Client: My target is a bacterial DUF427 domain-containing protein.

Target sequence: MEPLGRVTAHPSGVTLEKRYRAVWNGAVVAESTDTVVVDGNHYFPLAGVRMENLRASTSHTTCYWKGEASYYDVVVGDRVNKDAAWYYPDPSPAAARIKDRVAFWHGVKVESAEPSAK

Starting nanobody, numbered sequentially: QVQLVESVGGLVQPGDSLRLSCAASGPTFSLIGIAWFRQVPGKEREFVSHISPAGYTYYADSVEGRFTISRDSAKRTVYLQMNTLAPEDTAAYYCAAPGPGPSFLYSPEWYESWGQGTLVTVSS

Predicted complex (target, then binder):
Amino acid sequence: MEPLGRVTAHPSGVTLEKRYRAVWNGAVVAESTDTVVVDGNHYFPLAGVRMENLRASTSHTTCYWKGEASYYDVVVGDRVNKDAAWYYPDPSPAAARIKDRVAFWHGVKVESAEPSAK
Amino acid sequence: QVQLVESVGGLVQPGDSLRLSCAASGPTFSLIGIAWFRQVPGKEREFVSHISPAGYTYYADSVEGRFTISRDSAKRTVYLQMNTLAPEDTAAYYCAAPGPGPSFLYSPEWYESWGQGTLVTVSS
């Protein structure tokens, strides 16, 4: 069984939220309890992304149902992982939930972190 | 980790129809898109069709209007209905599920999990 974790919504008790983080070259470059999963990829809200570890890329790709993806390089110290993050600044209506959220691949490891109590 | 198994293909005559199915195992079926590709010996795998997790569909120009892709979440299965088959449709057909990444839906490199393939032969 491989659950993606819990989305917490219940107000009546201790709320446990599944935390995810993106890790590359020894650094956590994103972390959030509020990711959206599409096609098996976690999309992090901008508030959870370390923008100082991202560098704009000129690469673009198009998905017929999500729209045009823009990319960032992931930068940690002197190391650069080209096009290792992507986002949809103007997604198709079917993908509105992931607008401006950032997803990672290409060697950036996305993993669950310890649960946080809030 | 999705495991995919195609139904048995067949030998048919031009103009016939055939329906392929792709049964998927794993907890993430409802969260991923599924594609069909086909391959003629000696050539690269060719994109045929894709269905998104939400049911949006896309077709290669060569099959649009003749093939229909659909999915059934209760049965964890994706179907390819192939109508008006022609000798040019003879190939091994594969279903595929994407790996991590933005998915360049038309390219085999973006797919991590593949069925073993099933042969469809349309007599000439």
């Amino acid at each position: 069984m491989e659950p993606l974790g819990r989305v917490t919504a219940h107000p009546s008790g201790v709320t446990l939220e599944k935390r995810y983080r993106a890790v590359w070259n020894g650094a956590v470059v994103a972390e959030s309890t509020d990711t959206v999963v599409v096609d098996g990829n976690h999309y992090f809200p901008l508030a959870g992304v370390r923008m100082e570890n991202l560098r704009a890329s000129t690469s673009h790709t198009t998905c017929y149902w999500k729209g045009e993806a823009s990319y960032y390089d992931v930068v940690v110290g002197d190391r650069v992982n080209k096009d290792a993050a992507w986002y949809y600044p103007d997604p198709s209506p079917a993908a509105a939930r992931i607008k401006d959220r950032v997803a990672f691949w290409h060697g950036v490891k996305v993993e669950s972190a310890e649960p946080s109590a809030k | 980790q999705v495991q995919l198994v195609e139904s048995v293909g067949g030998l048919v005559q031009p103009g016939d129809s055939l329906r392929l199915s792709c049964a998927a195992s794993g907890p993430t079926f409802s969260l991923i898109g599924i594609a069909w590709f086909r391959q003629v010996p000696g050539k690269e795998r060719e994109f045929v069709s894709h269905i998104s997790p939400a049911g949006y569909t896309y077709y290669a120009d060569s099959v649009e209007g003749r093939f229909t892709i659909s999915r059934d979440s209760a049965k964890r299965t994706v179907y390819l209905q192939m109508n008006t088959l022609a000798p040019e449709d003879t190939a091994a057909y594969y279903c595929a599920a994407p790996g991590p990444g933005p998915s360049f839906l038309y390219s085999p490199e973006w797919y991590e999990s593949w069925g073993q393939g099933t042969l469809v032969t349309v007599s000439s």

Consultant: The structures are computed rather than measured, so every effect on binding is a prediction.

Client: Would ordering I51->Y, in CDR2, give me a better binder than I have now?

Consultant: No, a far worse one is predicted. I51 only grazes the target's Y64, and the tyrosine variant has no reliable placement. The larger ring may disturb the nanobody's own packing, but the contacts don't establish that.

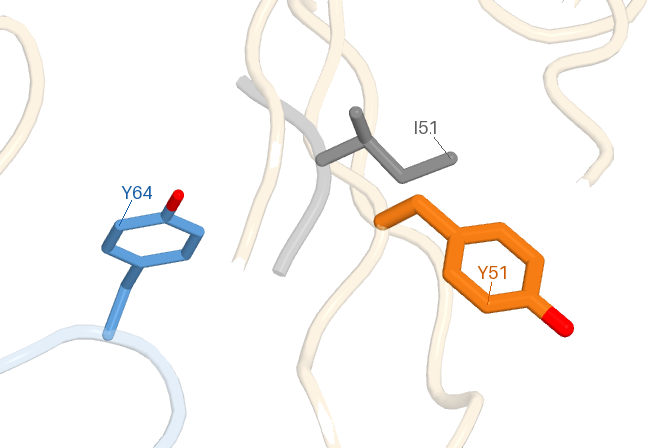
I51->Y beside target Y64, with the old side chain gray, the new one orange and target residues blue. The close-ups each come from a single predicted structure, whose polar contacts are dashed; the description keeps to bonds found in a majority of the models.

Client: Is G33->T, in CDR1, an improvement or a regression?

Consultant: A regression in predicted binding. Threonine keeps the backbone hydrogen bond to target D39 and adds another through its side chain, while binder A54 gains contact with target W65. These gains don't explain the loss; perhaps glycine fits with less strain.

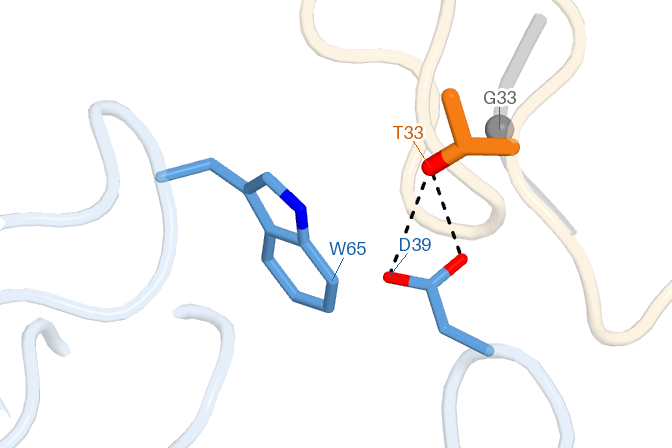
G33->T with target D39 and W65.

Client: Is Y56->I, in CDR2, likely to gain or lose affinity?

Consultant: It is predicted to gain. Tyrosine lies against target W65 and A94, whereas isoleucine packs against Y64 and W65, keeping the backbone hydrogen bond to Y64. Binder P98 also meets target D39. A compact hydrophobic side chain may fit the two aromatic rings better. This variant becomes the parent.

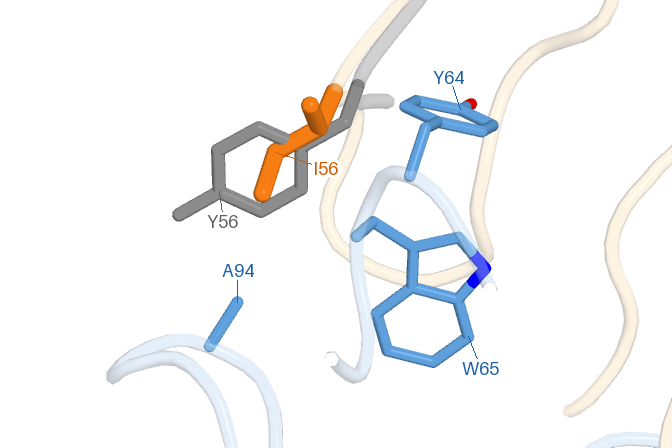
Y56->I with target Y64, W65 and A94.

Client: What happens to binding if we go with S52->L in CDR2?

Consultant: It is expected to get much weaker. The small serine sits against target W65, and with leucine no dependable complex emerges. There may be too little room beside the tryptophan.

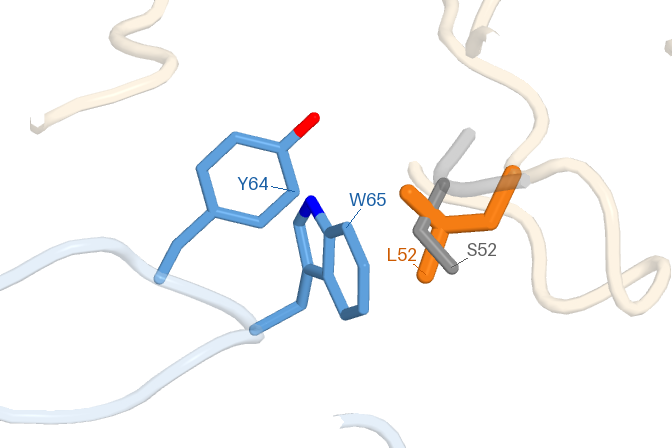
S52->L with target Y64 and W65.

Client: Would S52->T give me a better binder?

Consultant: No, this too is predicted to be far worse. Threonine keeps a hydroxyl and adds only a methyl group, yet serine's packing against target W65 gives way to an uncertain binding mode. That suggests size or shape matters more than polarity alone.

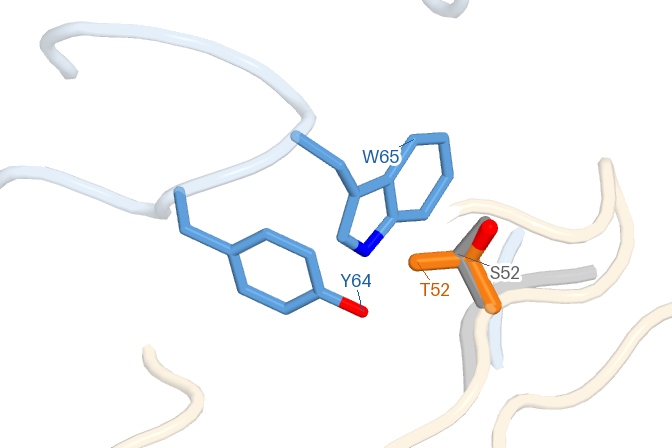
S52->T laid onto the parent's pose, with target Y64 and W65.

Client: Is S52->R an improvement or a regression over the parent?

Consultant: A large predicted regression. With long, charged arginine replacing the serine beside target W65, the nanobody cannot be placed with confidence. All three replacements are bigger than serine, so crowding is a plausible common cause.

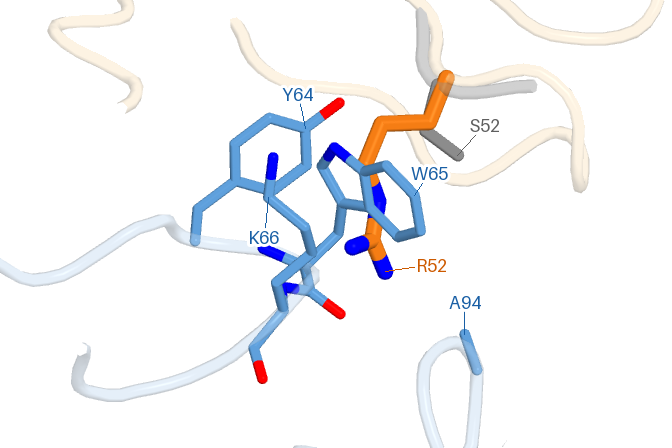
S52->R laid onto the parent's pose, with target Y64, W65, K66 and A94.

Client: Assess whether P98->I, in CDR3, is likely to gain or lose affinity.

Consultant: It is expected to lose a great deal. Proline rests against target D39, while the isoleucine variant has no trustworthy pose. Proline restricts the backbone, which may help hold this loop in shape.

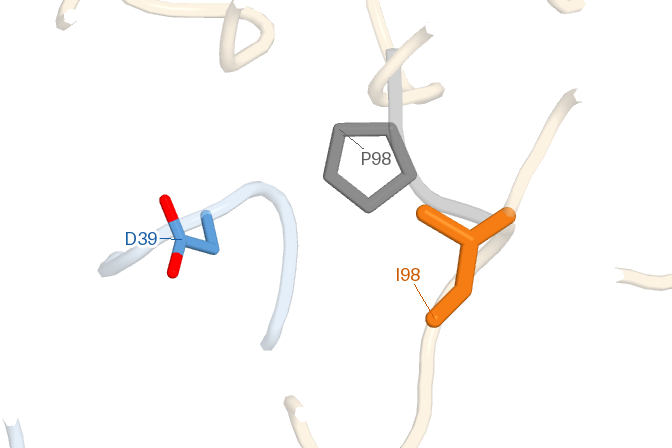
P98->I with target D39.

Client: What happens with P102->Y, further along CDR3?

Consultant: Predicted binding falls sharply. Proline nestles among the target's Y71, W86 and W105, and its ring is well suited to aromatic faces. Tyrosine yields no convincing arrangement, possibly because it overfills that space or alters the turn.

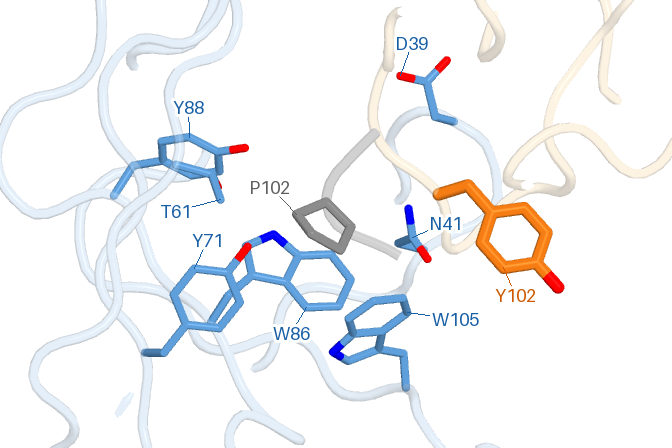
P102->Y laid onto the parent's pose, with target residues including Y71, W86 and W105.

Client: Would ordering P53->G, in CDR2, give me a better binder?

Consultant: No, a worse one, as modelled. Proline packs against target W65; glycine gives that up and only brushes target D39. Binder P98 also loses its D39 contact. Lost packing and a looser loop could both contribute.

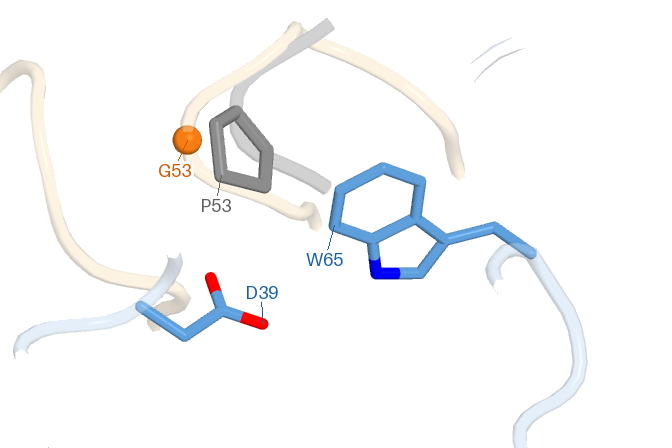
P53->G with target D39 and W65.

Client: In terms of binding, is Y58->K in CDR2 an improvement or a regression?

Consultant: A predicted improvement. Both side chains lie against target Y64, and lysine's long hydrocarbon stretch can pack along a ring. No new salt bridge appears, so the contacts leave the gain unexplained. The parent now carries I56 and K58.

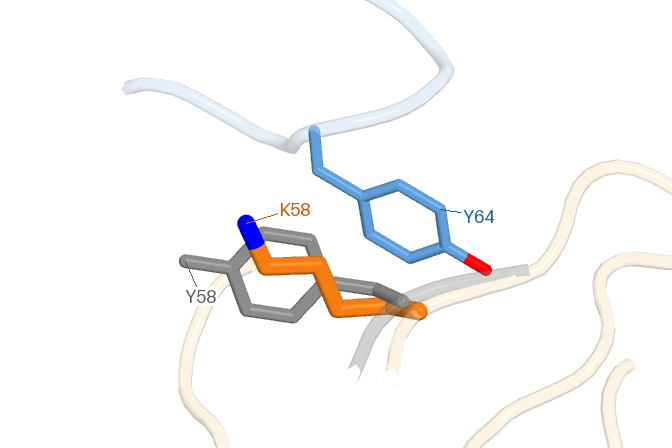
Y58->K with target Y64.

Client: Is I56->F likely to gain or lose affinity?

Consultant: It is predicted to lose. Phenylalanine keeps isoleucine's contacts with target Y64 and W65 and also reaches A94, while binder P53 replaces P98 against target D39. Both tyrosine and phenylalanine at 56 reach A94 and fare worse than isoleucine, so a bulky ring may shift how the nanobody sits.

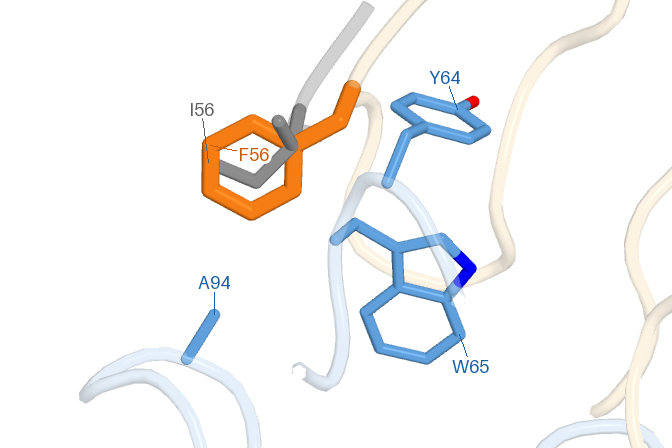
I56->F with target Y64, W65 and A94.

Client: What happens to binding with P98->D?

Consultant: It is expected to weaken. Aspartate still touches target D39, as proline does, but brings two negative charges together. Repulsion probably adds to the cost of losing proline's rigidity.

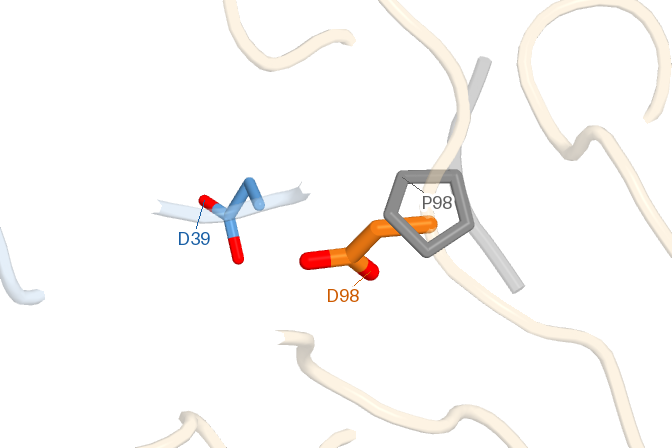
P98->D with target D39.

Client: Would P98->T give me a better binder than the parent?

Consultant: No, this trial predicts a worse one. Threonine hardly reaches target D39, though binder H50 gains a backbone hydrogen bond to target Y64. Hydrophobic, acidic and neutral polar replacements all fall short, which points to proline's own shape.

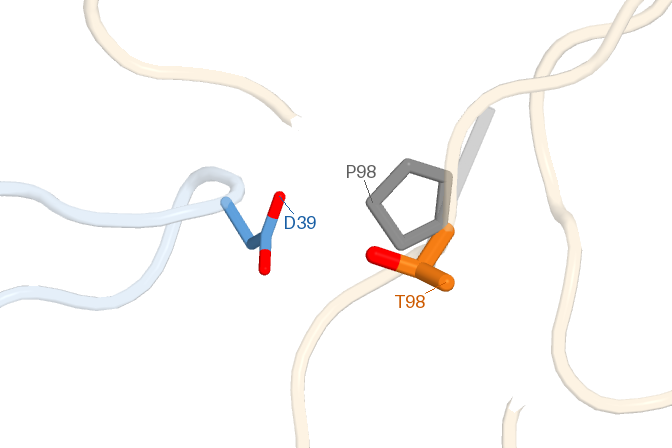
P98->T with target D39.

Client: Is L105->E, in CDR3, an improvement or a regression?

Consultant: An improvement in computed binding. In the parent, leucine makes no consistent contact with the target. Glutamate packs against target Y64 and hydrogen-bonds to W65, plausibly through the indole NH, a good donor for a carboxylate. Binder H50 also gains a backbone hydrogen bond to Y64. This mutation joins the parent.

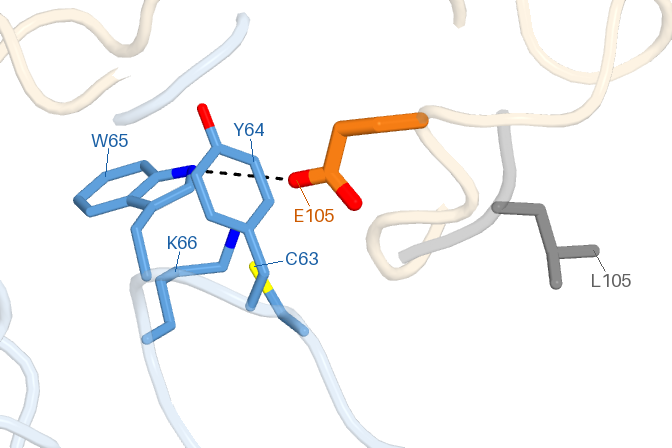
L105->E with target C63, Y64, W65 and K66.

Client: Assess whether H50->V, in CDR2, is likely to gain or lose affinity.

Consultant: A large loss is predicted. Valine still touches target Y64 but forfeits histidine's hydrogen bonds to it. Binder I56 loses its hold on Y64 too, and binder S103 loses a hydrogen bond to target K66. New contacts from binder S52 to Y64 and binder A54 to target W65 don't compensate. Histidine seems to position its neighbours as well as making its own bonds.

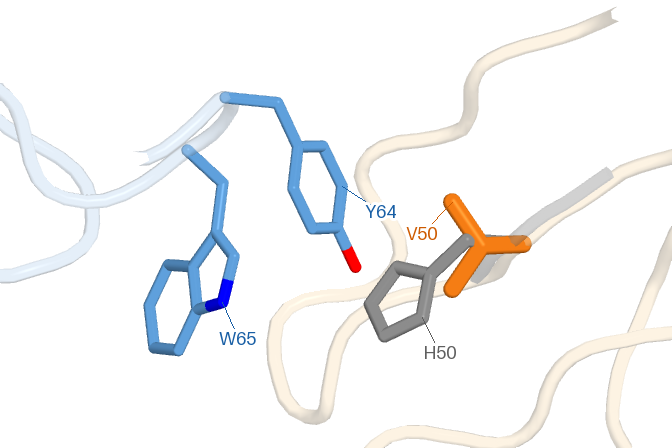
H50->V with target Y64 and W65.

Client: What happens if we go with K58->D?

Consultant: Nothing really; predicted binding is roughly unchanged. Aspartate lies against target Y64 just as lysine does, so the sign of the charge appears to matter little here. The parent keeps K58.

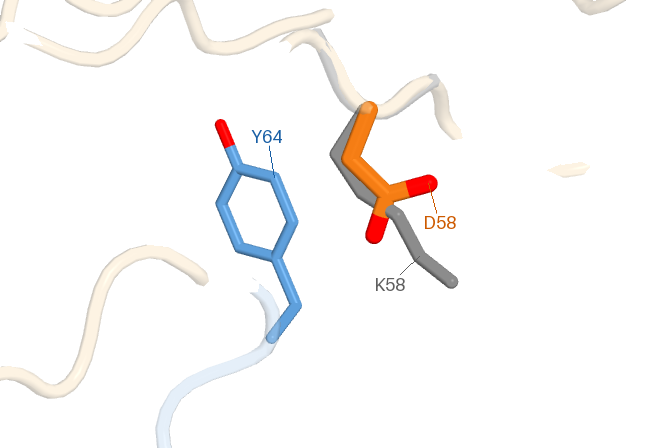
K58->D with target Y64.

Client: Which design comes out best overall?

Consultant: The one carrying Y56->I, Y58->K and L105->E. It is predicted to bind far better than the start, with a confidently modelled interface.

Its sequence: QVQLVESVGGLVQPGDSLRLSCAASGPTFSLIGIAWFRQVPGKEREFVSHISPAGITKYADSVEGRFTISRDSAKRTVYLQMNTLAPEDTAAYYCAAPGPGPSFEYSPEWYESWGQGTLVTVSS

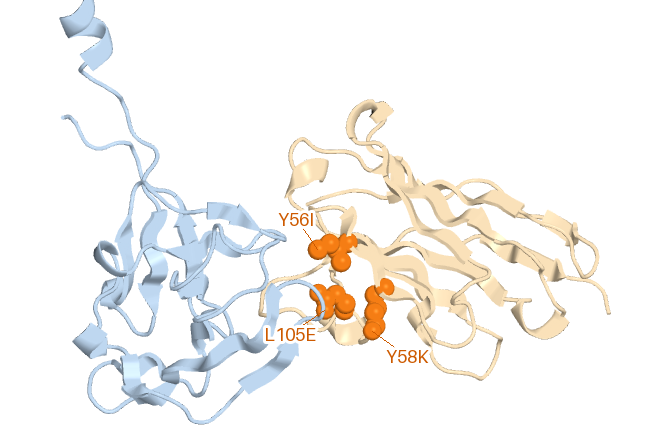
The whole final complex, with the target pale blue, the binder pale orange and the mutated side chains I56, K58 and E105 as orange spheres.

Client: What does this target want from a binder?

Consultant: The predictions favor a close fit around the target's Y64 and W65 loop. On the binder, that means a hydrogen-bonding histidine at 50, small serine at 52, proline at 53, compact hydrophobic isoleucine at 56 and glutamate as an acceptor at 105. Position 58 accepts either lysine or aspartate.

They also favor keeping binder P102 among target Y71, W86 and W105, and binder G33 and P98 beside target D39. Backbone hydrogen bonds from binder L31 to target D39 and from binder G101 to target N41 persist, though no trial tests those positions.

The changes to avoid, by these predictions, are extra bulk at binder positions 33, 51, 52 and 102, aromatic rings at 56, negative charge at 98, and loss of H50 or the prolines at 53, 98 and 102.